User: The target is a gene transfer agent protein from Sphingomonadales.

Target sequence: MSDFVDLFTPSQDAVIAKLKAGVPPALGSVHQHVKQDTQPPFVMVGSIDAANEGSKGAQAENMTVELHFVTRGPSRAPLMALMHAARVCLEGAALEADGIAFQRPIYLGATVSNAGADGVTYAGISTFEFIAEPA

Starting minibinder: QKRAFNDASGAELLIRVIFALGGLKEATKEAVEEKIEEVLDANEFESDKVKEQARKFLRVFIPVLINVVKARIRRRERRRRGGRRGRRHQ

Predicted starting complex, target first:
């Protein structure tokens, strides 16, 4: 049995909750995972990484969360709009989960796909970072 | 279930590739292409023609996938060099 509290699940859930509350549904749906029949446009919570920021007897982890965005259409503008909406609702937000204290997320950066001559599908990835610890 | 190829399944395959890129130490076209093939080989498609359609779709995204790997590598390097961050204000 670990002495440590699970910080992955509450971090994922807190981010999902903020995205669902803040991203207009017309811009895209919010998912924890994507199935073969999940239609764009969407944002998905992708990889979550944790780096130890604690000390003896005081667990704290720096959580890094990637968001993955997919849209389809004749231009890249909807992708960038969806990514901006996600940033607006997460950067500096008060994340919440029972028994967990979160520092406010910071935005680390993003990349967007080039249209490419052959596709209507656009993809983007953004990354956020926050410290989580048992409260 | 054997995979058909359509807009939704293409998006899901792209997500699988993005996850498969985790841990890559090199942000090269060849490394990304290898992961694309691993994902394609890990899935059952309705036919070889459908698998080839999926491959062509995924190859469109190689430049952005390379950028994803670059960003992940840079982030790992920053964490190694930076060590424990000082506490100023949180």
């Amino acid at each position: 049995m670990s002495d440590f509290v699970d910080l992955f699940t509450p971090s994922q859930d807190a981010v999902i909750a903020k995205l669902k509350a803040g991203v207009p549904p017309a811009l895209g749906s919010v998912h924890q995972h994507v199935k073969q029949d999940t239609q764009p446009p969407f944002v998905m919570v992708g990889s979550i990484d944790a780096a130890n920021e604690g000390s003896k007897g005081a667990q704290a982890e720096n959580m890094t969360v990637e968001l993955h965005f997919v849209t389809r259409g004749p231009s890249r503008a909807p992708l960038m709009a969806l990514m901006h909406a996600a940033r607006v609702c997460l950067e500096g937000a008060a994340l919440e989960a029972d028994g967990i204290a979160f520092q406010r997320p910071i935005y680390l950066g993003a990349t967007v796909s080039n249209a490419g001559a052959d596709g209507v599908t656009y993809a983007g990835i953004s990354t956020f970072e926050f410290i989580a610890e048992p409260a | 279930q054997k995979r058909a190829f359509n807009d939704a399944s293409g998006a899901e395959l792209l997500i699988r590739v993005i996850f498969a890129l985790g841990g890559l130490k090199e942000a090269t076209k060849e490394a990304v292409e290898e992961k694309i093939e691993e994902v394609l080989d890990a899935n059952e498609f309705e036919s070889d023609k459908v698998k080839e359609q999926a491959r062509k779709f995924l190859r469109v995204f190689i430049p952005v996938l390379i950028n994803v790997v670059k960003a992940r590598i840079r982030r790992r390097e920053r964490r190694r060099r930076g060590g424990r961050r000082g506490r100023r204000h949180q």

Reply: All structures and binding outcomes here are computed predictions, not measurements.

User: How does V64F compare with the starting design?

Reply: It is predicted to do far better and becomes the running best. On binder helix 3, Val64 touches the target's Thr111 and Ser113. Phe64 also reaches Val112, Ala123, Gly124 and Ile125, suggesting that a broad ring covers these strands better than a short side chain.

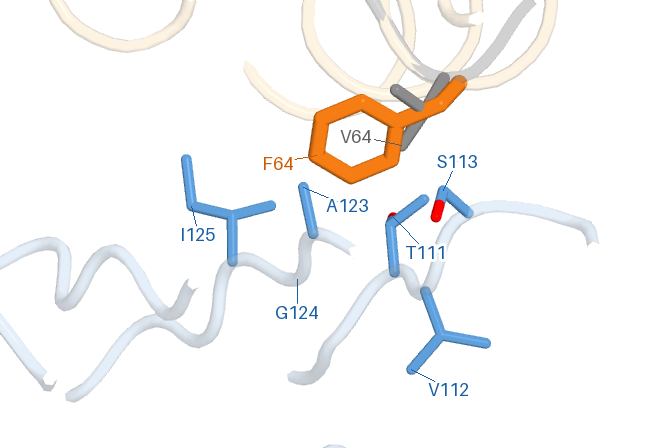
V64F by target Thr111, Ser113 and Ile125, with the old side chain gray, the new one orange and target residues blue. Dashes in these pictures mark polar contacts in a single prediction; the discussion ignores those that don't recur across predictions.

User: Does D7G weaken binding?

Reply: No, predicted binding strengthens, and the replacement is kept. Asp7, on binder helix 1, forms a salt bridge with target Arg72, which Gly7 only grazes. The contacts don't explain the gain.

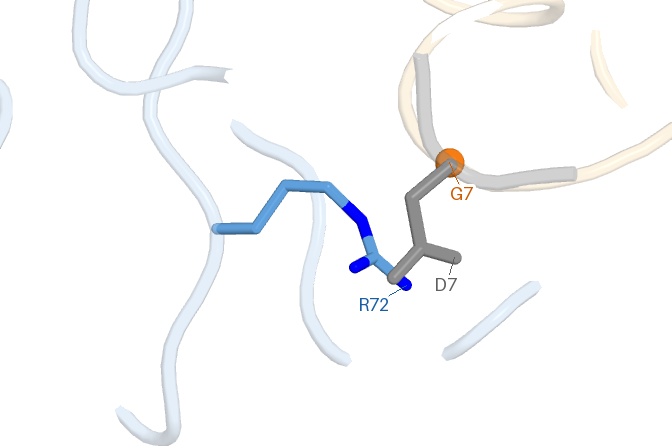
D7G beside target Arg72.

User: How does R3L affect the thermodynamic favourability of binding?

Reply: It is predicted to go down, so Arg3 stays. Either residue in this binder loop rests against target Gln36. Nearby, binder Glu12 gains a hydrogen bond to Gln36 but leaves target Val34, and binder Ser9 loses its backbone hydrogen bond to Gln36. That rearrangement may be the cost.

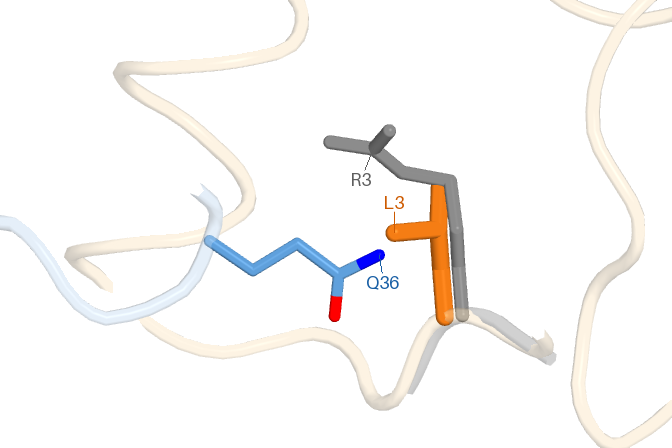
R3L beside target Gln36.

User: Does binding rise after A8L+E12D+R72T?

Reply: No, predicted binding falls steeply, and the set is dropped. In the running best, binder Ala8 meets target Asp37 and Gln39, binder Glu12 lies along target Val34 to Gln36, and binder Arg72 pairs with target Glu66. The variant cannot be placed reliably, so its contacts are unknown and no single replacement takes the blame.

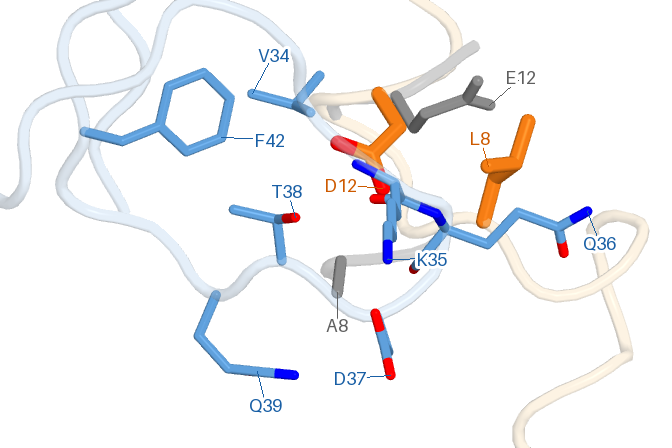
E12D and A8L, overlaid on the earlier design's pose, near target Val34 to Gln39.

User: Does N67R leave binding unchanged?

Reply: Yes, it is predicted to be about the same, so Asn67 stays. On binder helix 3, asparagine just brushes target Thr111. Arginine settles against it and hydrogen bonds to the backbone of target Val112, with no evident benefit.

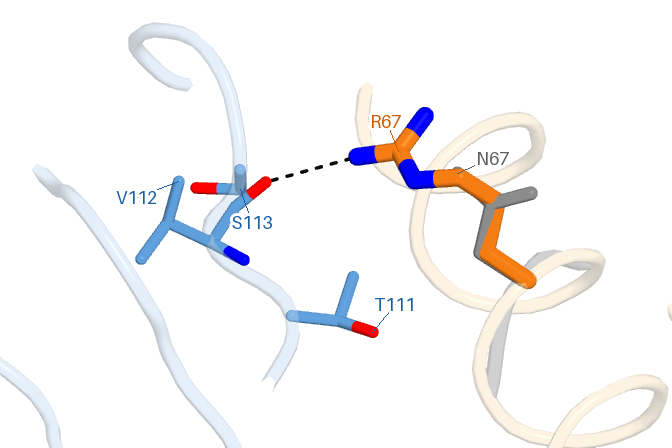
N67R beside target Thr111, Val112 and Ser113.

User: If the running best acquires E12I+I18L+F64K, which way does binding move?

Reply: Sharply downward in the prediction, so the set is discarded. No trustworthy bound arrangement emerges. Binder Glu12 ordinarily meets target Val34 to Gln36, and binder Ile18 meets target His68 and Ile125. Putting a charge where the binder's Phe64 ring sits is plausibly costly, but this round cannot separate the replacements.

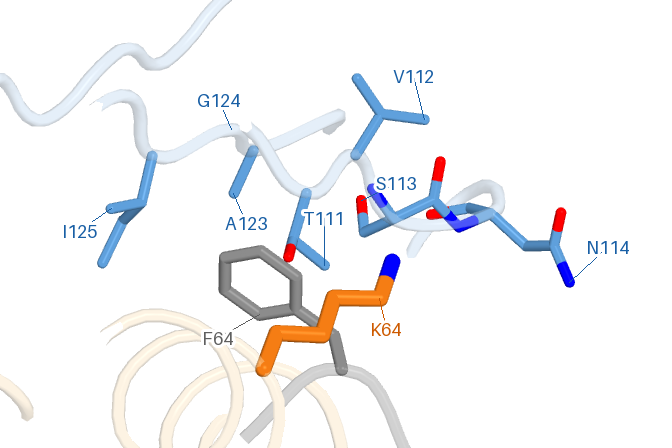
F64K, overlaid on the earlier design's pose, near target Thr111 to Asn114 and Ala123 to Ile125.

User: Evaluate R3T+E12Q+I15W against the running best.

Reply: It is expected to underperform badly and is not kept. Binder Thr3 has no lasting contact, Gln12 holds only target Gln36, and Trp15 loses the target's Phe42 and His68. The contacts of binder Ala8 and Ser9 go too. Tryptophan may be too bulky for helix 1 to seat properly, though it is not tested alone.

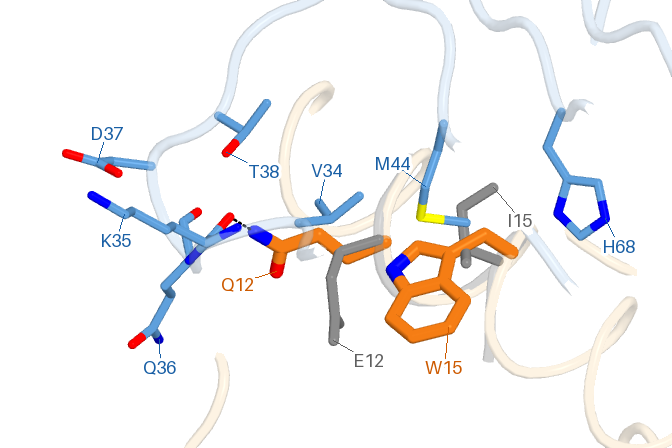
I15W and E12Q near target Val34, Gln36, Met44 and His68.

User: Does R3H weaken binding?

Reply: Yes, modelled binding weakens, so Arg3 remains. Histidine still touches target Gln36. Binder Ile15 loses target Val34, while binder Arg75 gains a hydrogen bond to target Thr127. These shifts offer no clear explanation.

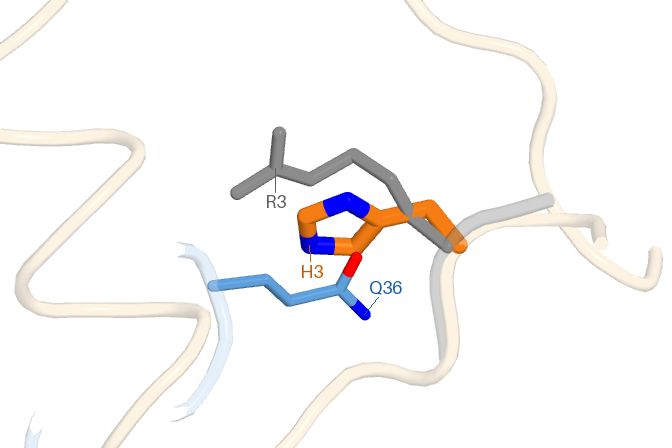
R3H beside target Gln36.

User: What does R3L+E12Y+V60S do to the favourability of binding?

Reply: Computed favourability goes up, and all three replacements enter the running best. Binder Leu3 retains target Gln36, and binder Tyr12 retains target Val34 to Gln36. On helix 3, Ser60 keeps valine's contacts with target Gly116 and Ala117 and adds a hydrogen bond to the Ala117 backbone. Since R3L alone does worse, the gain probably involves the tyrosine, the serine or both.

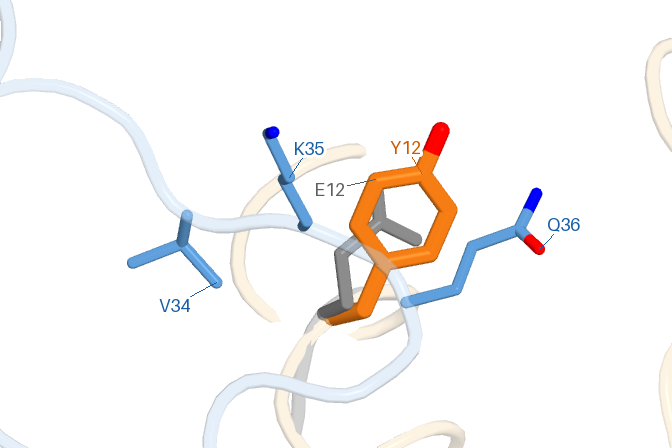
E12Y beside target Val34, Lys35 and Gln36.

User: Determine whether binding rises after A8S.

Reply: No, it stays about flat in the prediction, and Ala8 is retained. Serine preserves this helix 1 contact with target Asp37 and adds hydrogen bonds to the target's Gln39 and Thr38 backbone. These may merely replace bonds to water.

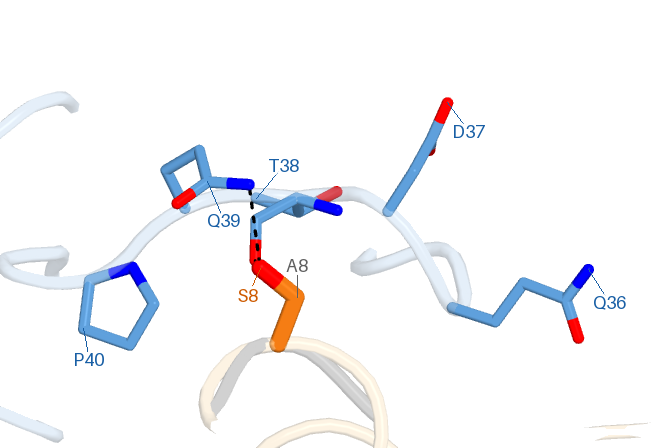
A8S beside target Gln36 to Pro40.

User: Is binding unchanged by I15L?

Reply: Yes, modelled binding is essentially unchanged, so Ile15 stays. Both side chains nestle against the target's Phe42, Met44 and His68, and leucine adds Val34. This largely hydrophobic patch seems to accept either shape.

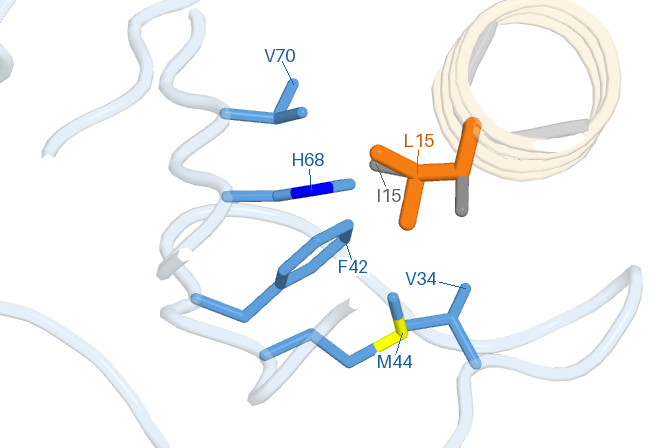
I15L among target Val34, Phe42, Met44 and His68.

User: Where would S9F+F57S+F64A move binding?

Reply: Downward, by prediction, and the set is left behind. Binder Phe9 keeps the backbone bond to target Gln36. However, binder Ser57 gives up target Asp118 and Thr121, and binder Ala64 reaches only target Ser113. Lost aromatic packing is a likely cause, though neither position is isolated here.

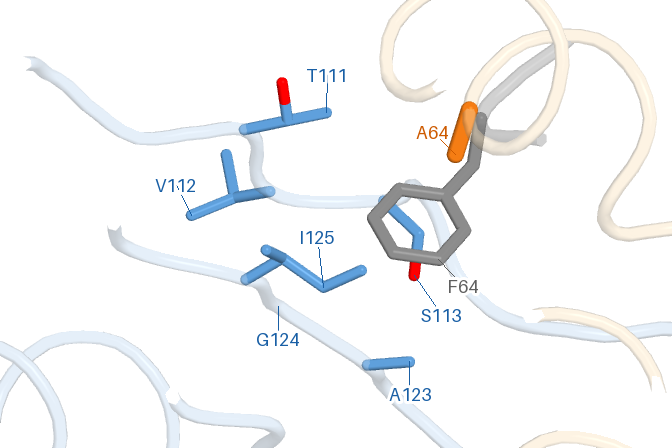
F64A beside target Thr111 to Ser113 and Ala123 to Ile125.

User: How does N67Q compare with the running best?

Reply: It is predicted to roughly match it and is not adopted. Both amides lie against target Thr111, so the extra length appears to add little.

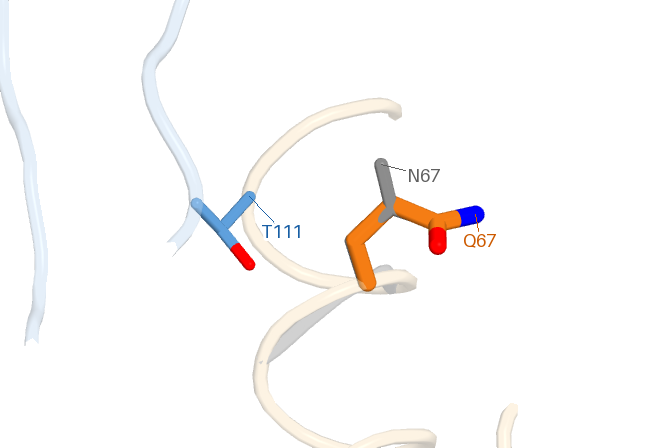
N67Q beside target Thr111.

User: Is binding weakened by S60L?

Reply: Yes, it is predicted to be, so Ser60 stays. Leucine touches the target's Ala117 and Asp118, but loses Gly116 and the hydrogen bond to Ala117. A small polar side chain seems to suit this target loop better.

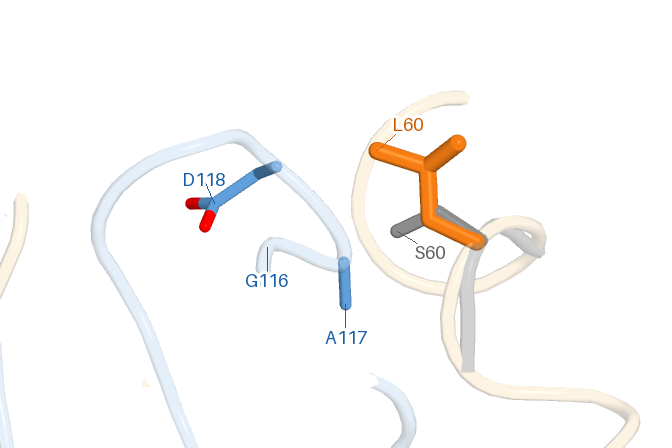
S60L beside target Gly116, Ala117 and Asp118.

User: How is the favourability of binding affected by R75I?

Reply: It is computed to be largely unaffected, and Arg75 remains. On binder helix 3, isoleucine forfeits the salt bridge to the target's Glu66, keeps Thr127 and gains Leu108. Hydrophobic packing may offset the lost charge pair.

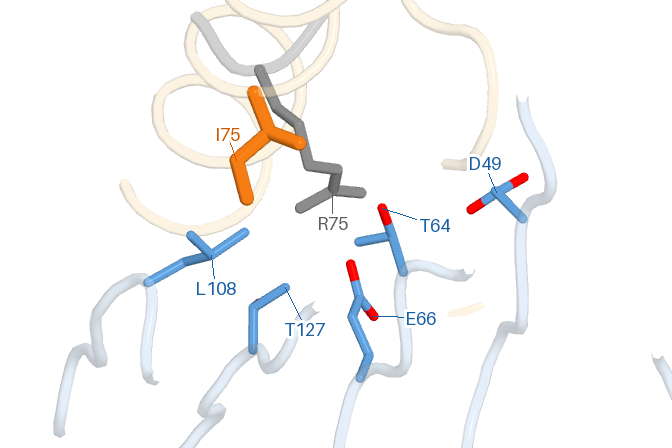
R75I near target Glu66, Leu108 and Thr127.

User: Does binding rise with Y12I+I18S+F61Q?

Reply: No, predicted binding drops greatly, and the running best stands. Binder Ile12 loses target Gln36, and binder Ser18 hardly reaches target His68 and Ile125. Binder Phe61 lies on the target's Ser113, Gly116, Thr121 and Ala123, whereas glutamine only skims the loop there. Binder Ser9 also loses its backbone bond. Thinner packing on both helices probably contributes.

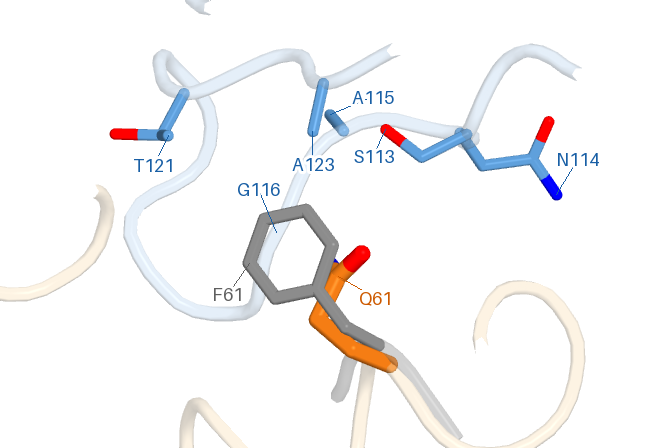
F61Q near target Ser113, Gly116, Thr121 and Ala123.

User: Does F61V+R75G+R79M leave binding unchanged?

Reply: No, expected binding goes far down, and the set is rejected. Binder Val61 scarcely meets the target, and binder Gly75 loses target Glu66 and Thr127. Binder Met79 keeps the target's Ala51 but lacks arginine's hydrogen bonds to Asn62 and Thr64. Packing and polar contacts vanish together, so their shares are unclear.

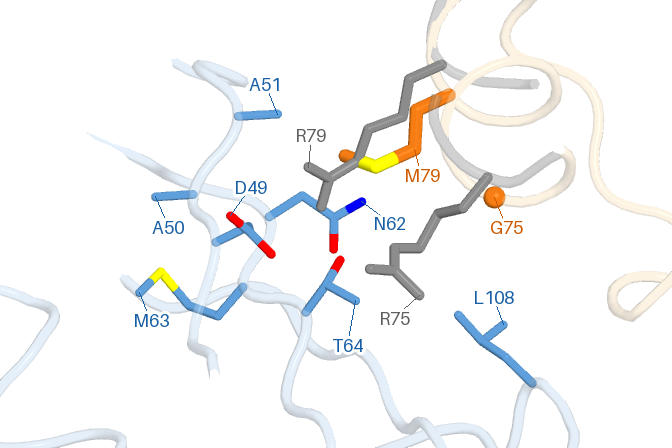
R79M and R75G near target Ala51, Asn62, Thr64 and Leu108.

User: Which design ranks highest, and what does this target want from a binder?

Reply: The best carries R3L+D7G+E12Y+V60S+V64F. It is predicted to bind far better than the start, with a confidently modelled interface.

Final sequence: QKLAFNGASGAYLLIRVIFALGGLKEATKEAVEEKIEEVLDANEFESDKVKEQARKFLRSFIPFLINVVKARIRRRERRRRGGRRGRRHQ

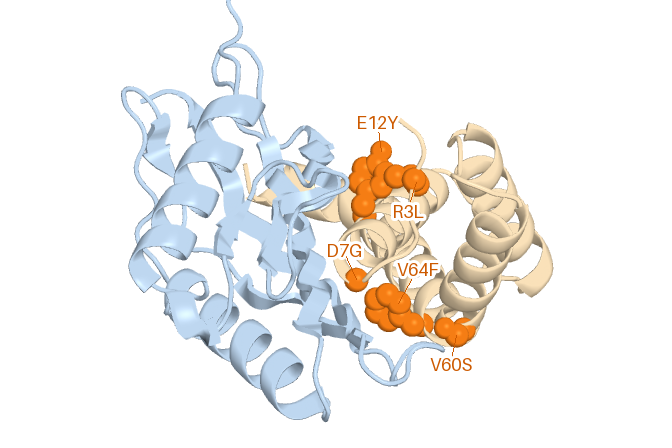
The final complex, with the target pale blue, the binder pale orange and side chains that differ from the start as orange spheres.

The predictions favour hydrophobic cover of the target's strands, most clearly by an aromatic ring at binder position 64. The binder's Phe57 and Phe61 extend that surface on helix 3, as do Ile15, Ile18 and Phe19 on helix 1, with leucine serving about as well at 15.

At the target's loops, they favour the binder's small, hydrogen-bonding Ser60 over leucine. Binder Tyr12 has support only in combination, and glycine is preferred to aspartate at 7. The binder's Arg72 and Arg79 supply polar contacts to target Glu66 and Thr64 respectively, though neither is tested alone. Binder positions 8, 67 and 75 tolerate the single replacements tried, and extra hydrogen bonds at 8 and 67 bring no predicted gain.

The predictions discourage swapping binder Arg3 for leucine or histidine on its own. They also disfavour combinations that strip the aromatic rings from helix 3, put a charge at 64 or crowd position 15.